Client: The target is the vertebrate large ribosomal subunit protein bL12 C-terminal domain-containing protein: MLNIPDMGMLQMAGASTRPAEGAAEADDEDVPLKLEKTHFTVRLTEIKGSDKVKLIKEVKACIPGINLVQAKKLVESLPQEIKANVVKEEAETLKASLEAAGGGVVVD

The starting minibinder is: SYLKRRLYRAFYRIYRRLYRRYIYYDERAREYIRTLRDFVEELEYVDENDYRLVREYAEAFLEVLEDLLEYIGSEEIRELYYEAERILN

The predicted pose of the binder on its target:
């Protein structure tokens, strides 16, 4: 009578798997309790000041390798990412300088 | 007022000459020339007594002109760049 799929164990394998369903408990720890965000993205979202040239110059200063024409295009097509994957101190410095130049800034 | 008026007049003339000669060069040249136009036109509305802001617009114009010179590399653009630089000091 071996035609019982003794592998009914298979279900049991499904279930029997005492495989230590231990594996299961690992799942609930996908997010460490002490997850501290270490890197940030600085986004320019709006123009608050009336003198756009200040903001354009500051955007150029914030992004390595772009020129004023490219910086102007960015400022004219907000919202735009200015810099990603920066440490908190740099992100706050960038935010402060962009806000001083008349930009609305989000750091996330 | 004298500084803003002198810069505006000179830079507008430079922009117009670049427009006539290079607006059809390619799309990148057009972007540079339109940016020069925008900065000189915006300079017109700057408070003439805000000397720092007047210089910021003039410096922006000069920087874009330098980038255009690096891109096209013509002797005419080089001469216009030095004319603009001399006026701004």
């Amino acid at each position: 009578m071996l035609n019982i799929p003794d592998m009914g164990m298979l279900q049991m394998a499904g279930a029997s798997t005492r495989p230590a369903e231990g594996a299961a408990e690992a799942d609930d720890e996908d997010v460490p309790l002490k997850l501290e965000k270490t890197h940030f993205t600085v986004r320019l979202t709006e123009i608050k000041g009336s003198d756009k040239v200040k903001l354009i110059k500051e955007v150029k200063a914030c992004i390595p390798g772009i020129n004023l024409v490219q910086a102007k295009k960015l400022v004219e097509s907000l919202p735009q990412e200015i810099k990603a994957n920066v440490v908190k101190e740099e992100a706050e410095t960038l935010k402060a300088s962009l806000e001083a130049a008349g930009g609305g800034v989000v750091v996330d | 007022s004298y500084l803003k008026r002198r810069l505006y007049r000179a830079f507008y003339r430079i922009y117009r000459r670049l427009y006539r000669r290079y607006i059809y060069y390619d799309e990148r040249a057009r972007e540079y020339i339109r940016t020069l136009r925008d900065f000189v036109e915006e300079l017109e509305y700057v408070d003439e007594n805000d000397y720092r802001l007047v210089r910021e617009y003039a410096e922006a114009f000069l920087e874009v002109l330098e980038d255009l010179l690096e891109y096209i590399g013509s002797e005419e653009i080089r001469e216009l760049y030095y004319e603009a630089e001399r006026i701004l000091n």

Consultant: Every structure and binding effect here is a computational prediction, not something measured in a laboratory.

Client: Do alanine in place of Leu53 and methionine in place of Tyr57 improve the binder?

Consultant: No, predicted binding is far worse. On the binder's third helix, Leu53 rests against the target's Asp51, and Tyr57 against its Val53. Losing that cover may matter, but the variant has no reliable pose to show which mutation hurts.

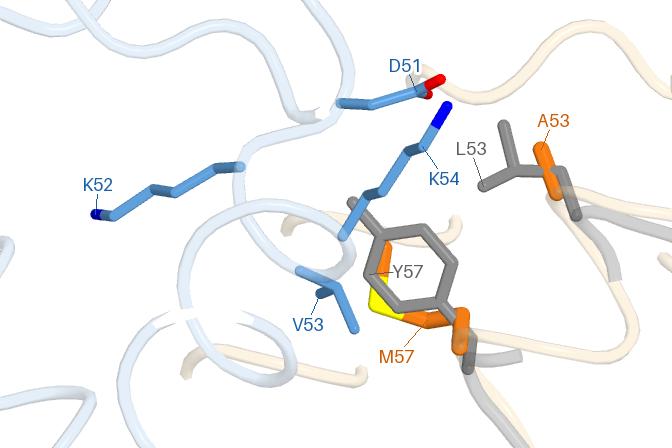
Alanine at 53 and methionine at 57 near target Asp51 and Val53, with old side chains gray, new ones orange and target residues blue. Each close-up shows one of several predicted models, with close polar atoms joined by dashes; the text follows the consensus of the predictions, so the two can differ.

Client: Might tyrosine in place of Asp67 be expected to weaken binding?

Consultant: Yes, greatly. Asp67 only grazes the target's Asn67 and Leu68. A bulky ring may not fit at this edge, though no trustworthy pose emerges.

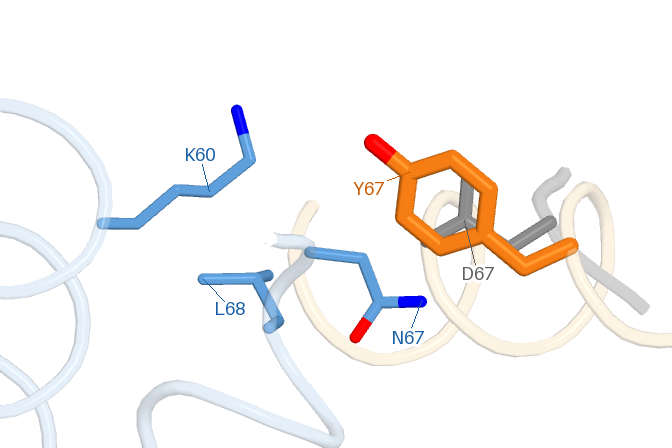
Tyrosine in place of Asp67, near target Lys60, Asn67 and Leu68.

Client: With glutamine in place of Glu59, is the binder stronger or weaker than the parent, our best design so far?

Consultant: Weaker, in the prediction. Glu59 forms a salt bridge with the target's Lys57, which neutral glutamine merely brushes, so the charge appears to matter. The binder's Glu56 also ends up near the target's like-charged Asp51.

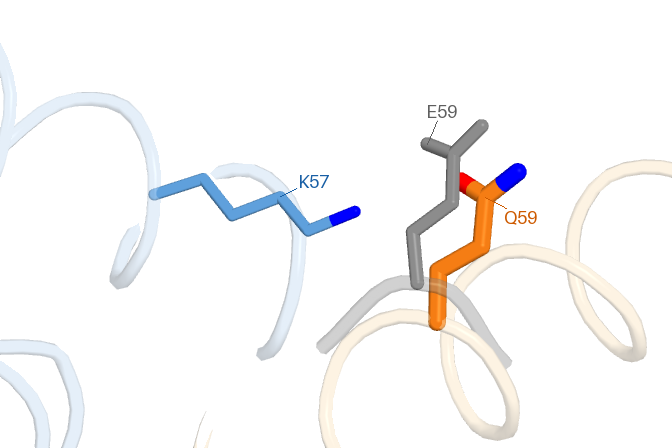
Glutamine in place of Glu59, beside target Lys57.

Client: Does asparagine in place of Glu31 make a better binder?

Consultant: No, a much worse one is predicted, with no dependable pose. Glu31, on the second helix, pairs with the target's Lys73. Asparagine is shorter and uncharged, so it probably gives up an anchor.

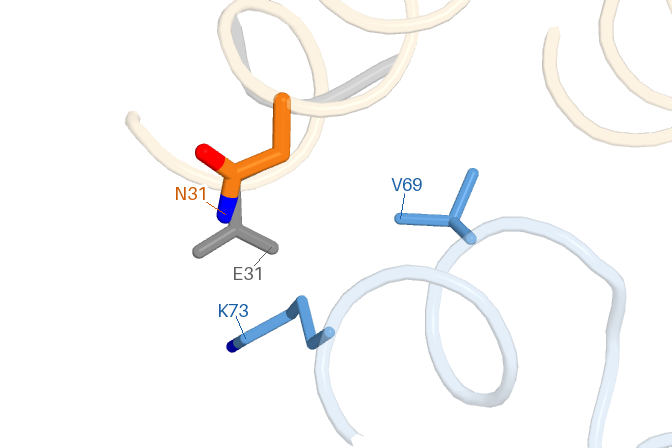
Asparagine in place of Glu31, overlaid on the parent's pose near target Val69 and Lys73.

Client: Might glutamate in place of Ala60 bind more poorly?

Consultant: Yes, far poorer binding is expected. Ala60 lightly touches the target's Val53, Lys57 and Leu68. The variant's placement is uncertain, but a larger, charged group plausibly fits badly in this close, mostly nonpolar spot.

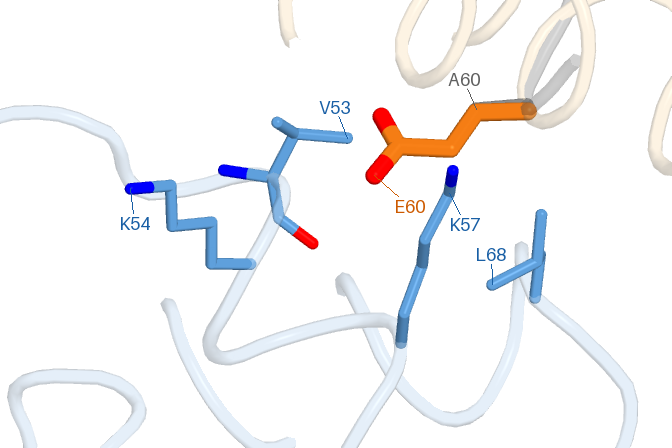
Glutamate in place of Ala60, overlaid on the parent's pose near target Val53, Lys57 and Leu68.

Client: Is a design with leucine in place of Thr35 and isoleucine in place of Glu56 stronger or weaker?

Consultant: Much weaker, as modelled. Thr35 sits against the target's Val69, while Glu56 lies along its Lys54 and makes a backbone hydrogen bond with its Lys57. Either hydrophobic replacement might crowd the interface; no firm pose clarifies this.

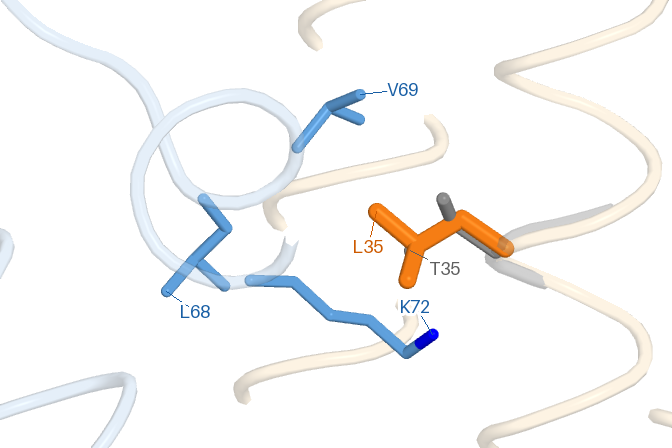
Leucine in place of Thr35, overlaid on the parent's pose near target Leu68, Val69 and Lys72.

Client: Does lysine in place of Asp67 help?

Consultant: No, predicted binding is worse. The binder shifts, with the lysine skimming the target's Val69. Phe39 gains contact with that valine, and Glu42 with the target's Val53 and Lys72. However, Glu31 loses its bridge to target Lys73, and Tyr32 its hydrogen bond to target Asn67 and packing on Val69. Those losses seem to outweigh the gains.

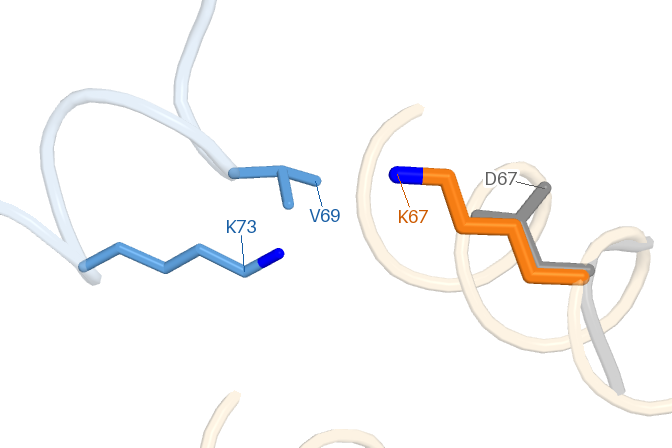
Lysine in place of Asp67 near target Val69 and Lys73, with the parent overlaid on the new pose.

Client: Might methionine in place of Ala60, with phenylalanine in place of Val64, bind more poorly?

Consultant: Yes, a steep drop is expected, and the pose is unresolved. Val64 already nestles against the target's Leu68 and Val69. Enlarging both it and nearby Ala60 may overfill the space.

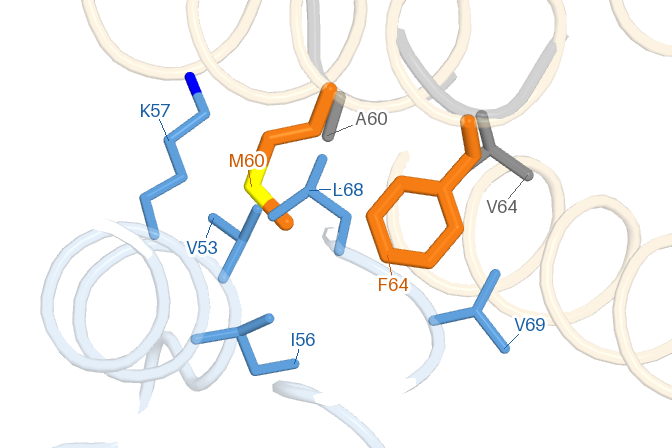
Methionine at 60 and phenylalanine at 64, overlaid on the parent's pose near target Val53, Leu68 and Val69.

Client: Is the binder stronger or weaker with serine in place of Glu56?

Consultant: Stronger, by prediction, so this becomes the parent. Serine gives up glutamate's contacts and only brushes the target's Asp51, Val53 and Lys54, but the binder's Ala60 now packs against Val53. A small, neutral residue may let the helix settle closer, while removing a negative charge near Asp51.

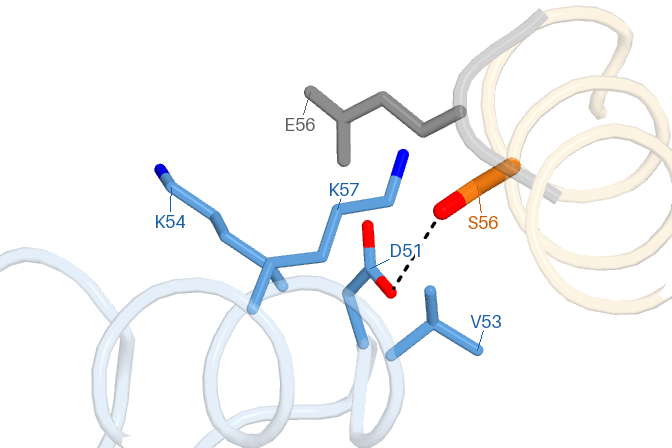
Serine in place of Glu56, near target Asp51, Val53, Lys54 and Lys57.

Client: Do histidine in place of Tyr32 and arginine in place of Glu66 improve on that?

Consultant: No, predicted binding is about the same, so the parent stays. The binder adopts a different pose, with His32 against the target's Val53, whereas Tyr32 meets its Asn67 and Val69. Neither residue at 66 makes a lasting target contact.

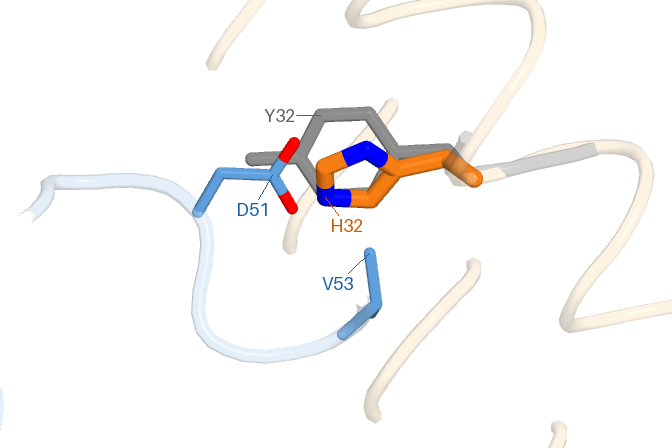
Histidine in place of Tyr32 near target Asp51 and Val53, with the parent overlaid on the new pose.

Client: Might threonine in place of Val40 and tyrosine in place of Glu70 weaken binding?

Consultant: Yes, poorer binding is expected. Neither position, on the second and third helices respectively, steadily touches the target before or after, so contacts do not explain it.

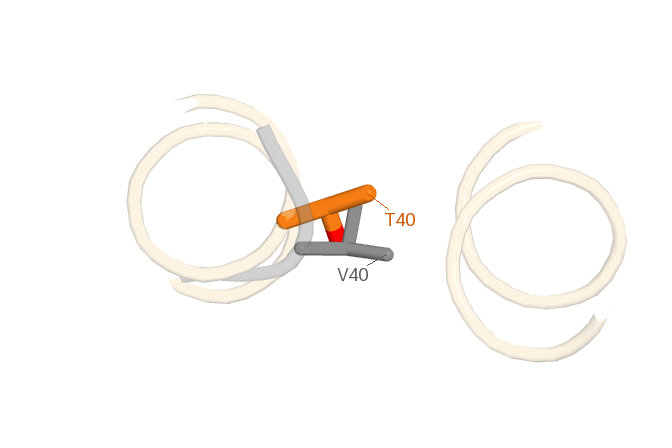
Threonine in place of Val40, with no target residue close enough to draw.

Client: What about arginine in place of Glu41 with tyrosine in place of Asp47: stronger or weaker?

Consultant: Weaker, as computed. Both the helix position 41 and the loop position 47 stay clear of the target. Losing negative charge might matter against this lysine-rich site, but that is conjecture.

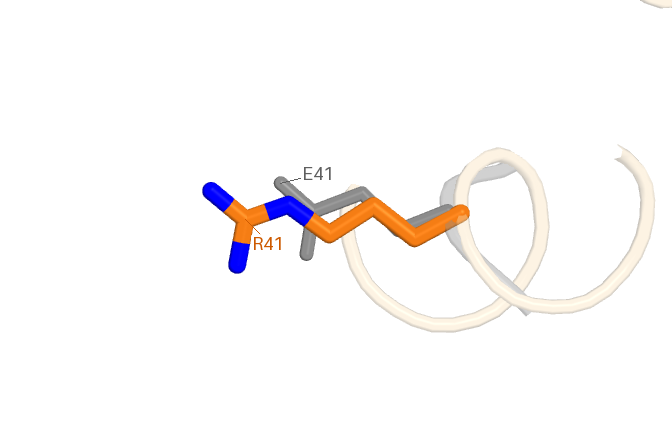
Arginine in place of Glu41, with no target residue near enough to show.

Client: Do tryptophan in place of Ala60 and aspartate in place of Glu63 make a better binder?

Consultant: No, a far worse one is predicted. Tryptophan spreads across the target's Val53, Ile56, Lys57, Leu68 and Lys72. Asp63 pairs with Lys57, abandoning Glu63's bridge to target Lys60 and packing on Leu68. Glu42 gains a bridge to target Lys72, but Tyr32 loses its hydrogen bond, and Asp38 and Phe39 lose packing. The big ring may gain its contacts by displacing others.

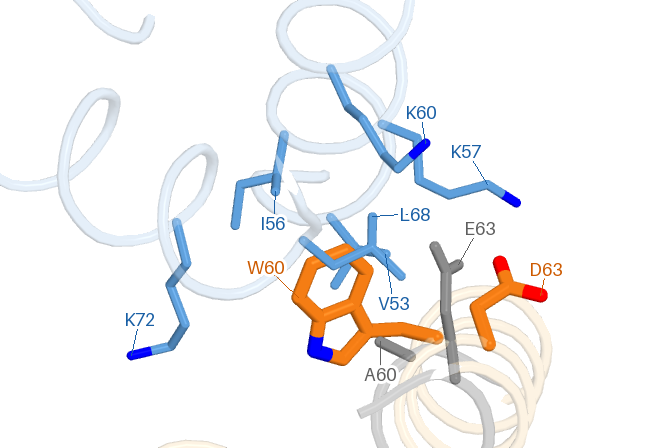
Tryptophan at 60 and aspartate at 63, near target Val53, Ile56, Lys57, Lys60, Leu68 and Lys72.

Client: Might phenylalanine in place of Tyr57 and lysine in place of Ala60 bind more poorly?

Consultant: Yes, much more poorly, and the prediction finds no convincing pose. Both original residues lean on the target's Val53. Phenylalanine keeps the ring, so I suspect the long, positive lysine near the target's Lys57, though the mutations are not separated.

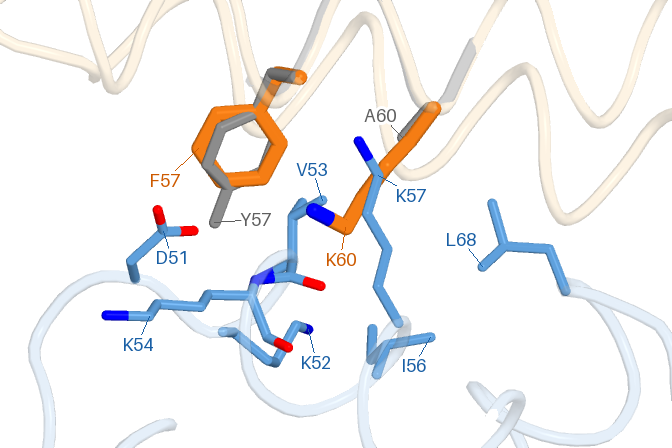
Phenylalanine at 57 and lysine at 60, overlaid on the parent's pose near target Val53, Lys57 and Leu68.

Client: Is a design with arginine in place of Glu42 and phenylalanine in place of Leu53 stronger or weaker?

Consultant: Far weaker, as modelled. In this parent Glu42 bridges to the target's Lys52, while arginine just grazes its Ser50. Phe53 keeps contact with target Asp51, but Phe39 comes off the target's Ile56 and Leu68, and Ala60 off its Val53. Charge reversal, added bulk or both may loosen the central packing.

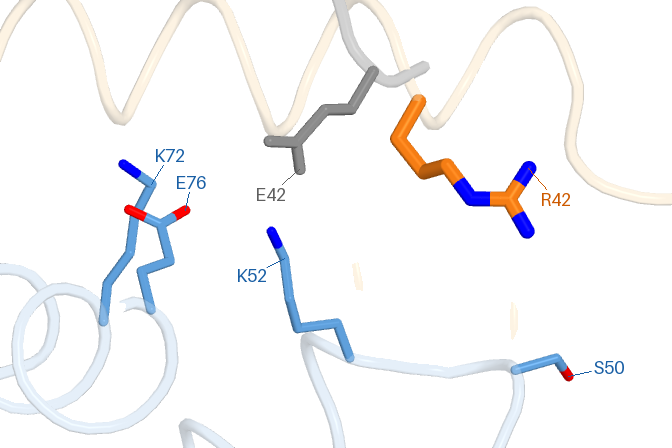
Arginine in place of Glu42, near target Ser50, Lys52, Lys72 and Glu76.

Client: Do tryptophan in place of Phe39 and tyrosine in place of Val64 help?

Consultant: No, predicted binding falls sharply, leaving no credible pose. Phe39 fits among the target's Val53, Ile56, Leu68 and Lys72, with Val64 against its Leu68 and Val69. Larger, more polar rings probably suit this snug patch poorly.

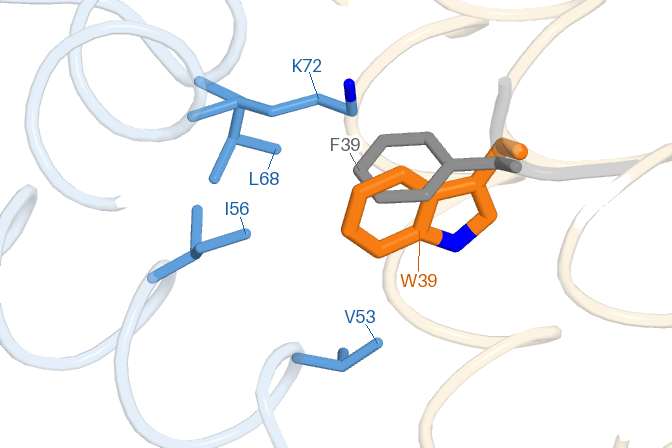
Tryptophan in place of Phe39, near target Val53, Ile56, Leu68 and Lys72.

Client: Might methionine in place of Phe39 and aspartate in place of Glu59 weaken binding?

Consultant: Yes, a large loss is expected. Methionine retains only the contact with target Leu68, and the shorter aspartate no longer reaches target Lys57. The binder shifts, losing Tyr32's hydrogen bond and Ala60's packing. Ring shape and acid length may both count.

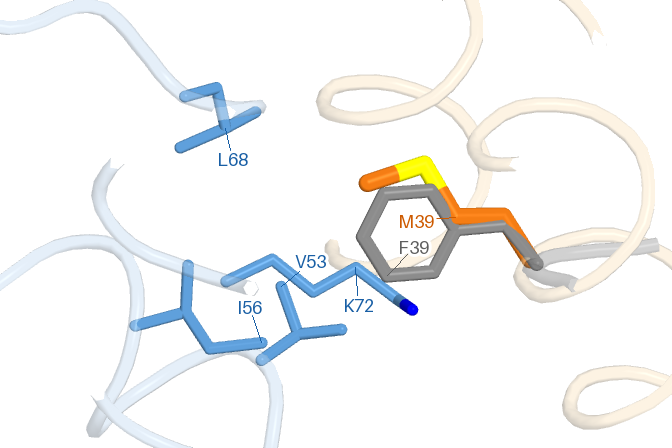
Methionine in place of Phe39, near target Val53, Ile56, Leu68 and Lys72.

Client: With tyrosine in place of Glu31 and isoleucine in place of Ala60, is the binder stronger or weaker?

Consultant: Much weaker by prediction, with no settled pose. Tyrosine cannot form Glu31's salt bridge to the target's Lys73, and isoleucine adds bulk where alanine already meets its Val53. Either could be responsible.

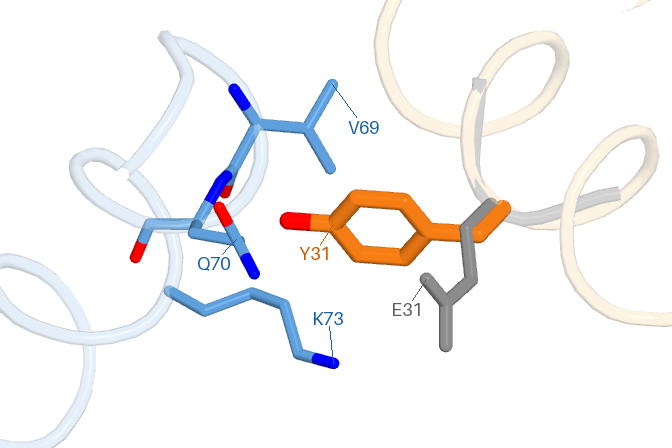
Tyrosine in place of Glu31, overlaid on the parent's pose near target Val69, Gln70 and Lys73.

Client: Do histidine in place of Tyr32 and alanine in place of Thr35 make a better binder?

Consultant: Yes, they are predicted to, and both are kept. His32 still packs on the target's Val69, without the hydrogen bond to its Asn67. Ala35 retains threonine's contacts with target Val69 and Lys72. Smaller side chains may seat the helix more comfortably, though neither mutation can take the credit alone.

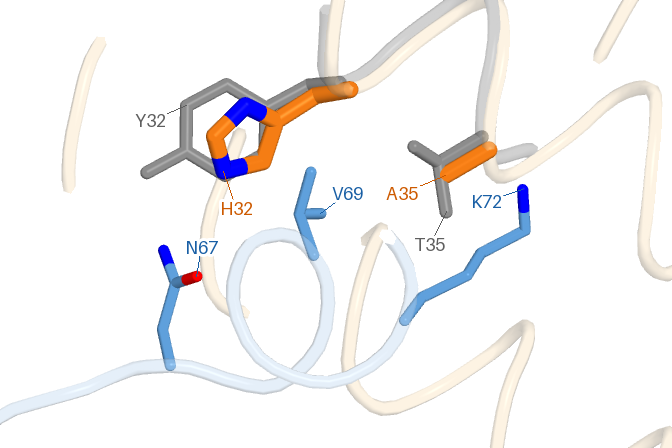
Histidine at 32 and alanine at 35, near target Asn67, Val69 and Lys72.

Client: Which design is best overall?

Consultant: The one carrying His32, Ala35 and Ser56. It is predicted to bind far better than the start, with a confidently modelled interface in which Ser56 hydrogen-bonds to the target's Asp51. Its sequence is: SYLKRRLYRAFYRIYRRLYRRYIYYDERAREHIRALRDFVEELEYVDENDYRLVRSYAEAFLEVLEDLLEYIGSEEIRELYYEAERILN

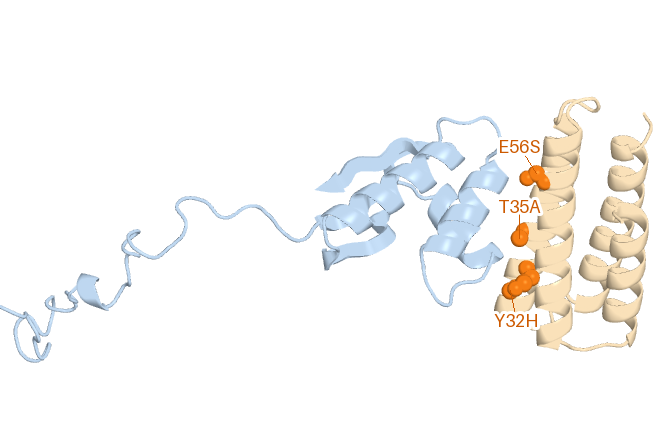
The final complex, with the target pale blue, the binder pale orange and side chains that differ from the start as orange spheres.

Client: What does this target want from a binder?

Consultant: The predictions favor a close nonpolar fit ringed by acids. The binder's Phe39 sits centrally against the target's Val53, Ile56, Leu68 and Lys72. Tyr57 and Ala60 cover target Val53, Leu53 rests on target Asp51, and His32, Ala35 and Val64 meet target Val69. Small residues suit 35 and 60, and a small, neutral, polar one suits 56.

Around that patch, the binder's Glu31, Asp38, Glu42, Glu59 and Glu63 pair with the target's Lys73, Lys72, Lys52, Lys57 and Lys60, respectively. Single mutations support keeping the acids at 31 and 59 most directly.

The predictions disfavor shortening or removing those glutamates, replacing Phe39, putting aromatic rings at 64, and putting tyrosine or lysine at 67, though several of these lessons come from paired mutations. Most consistently, every design with something larger than alanine at 60 is predicted to bind far worse.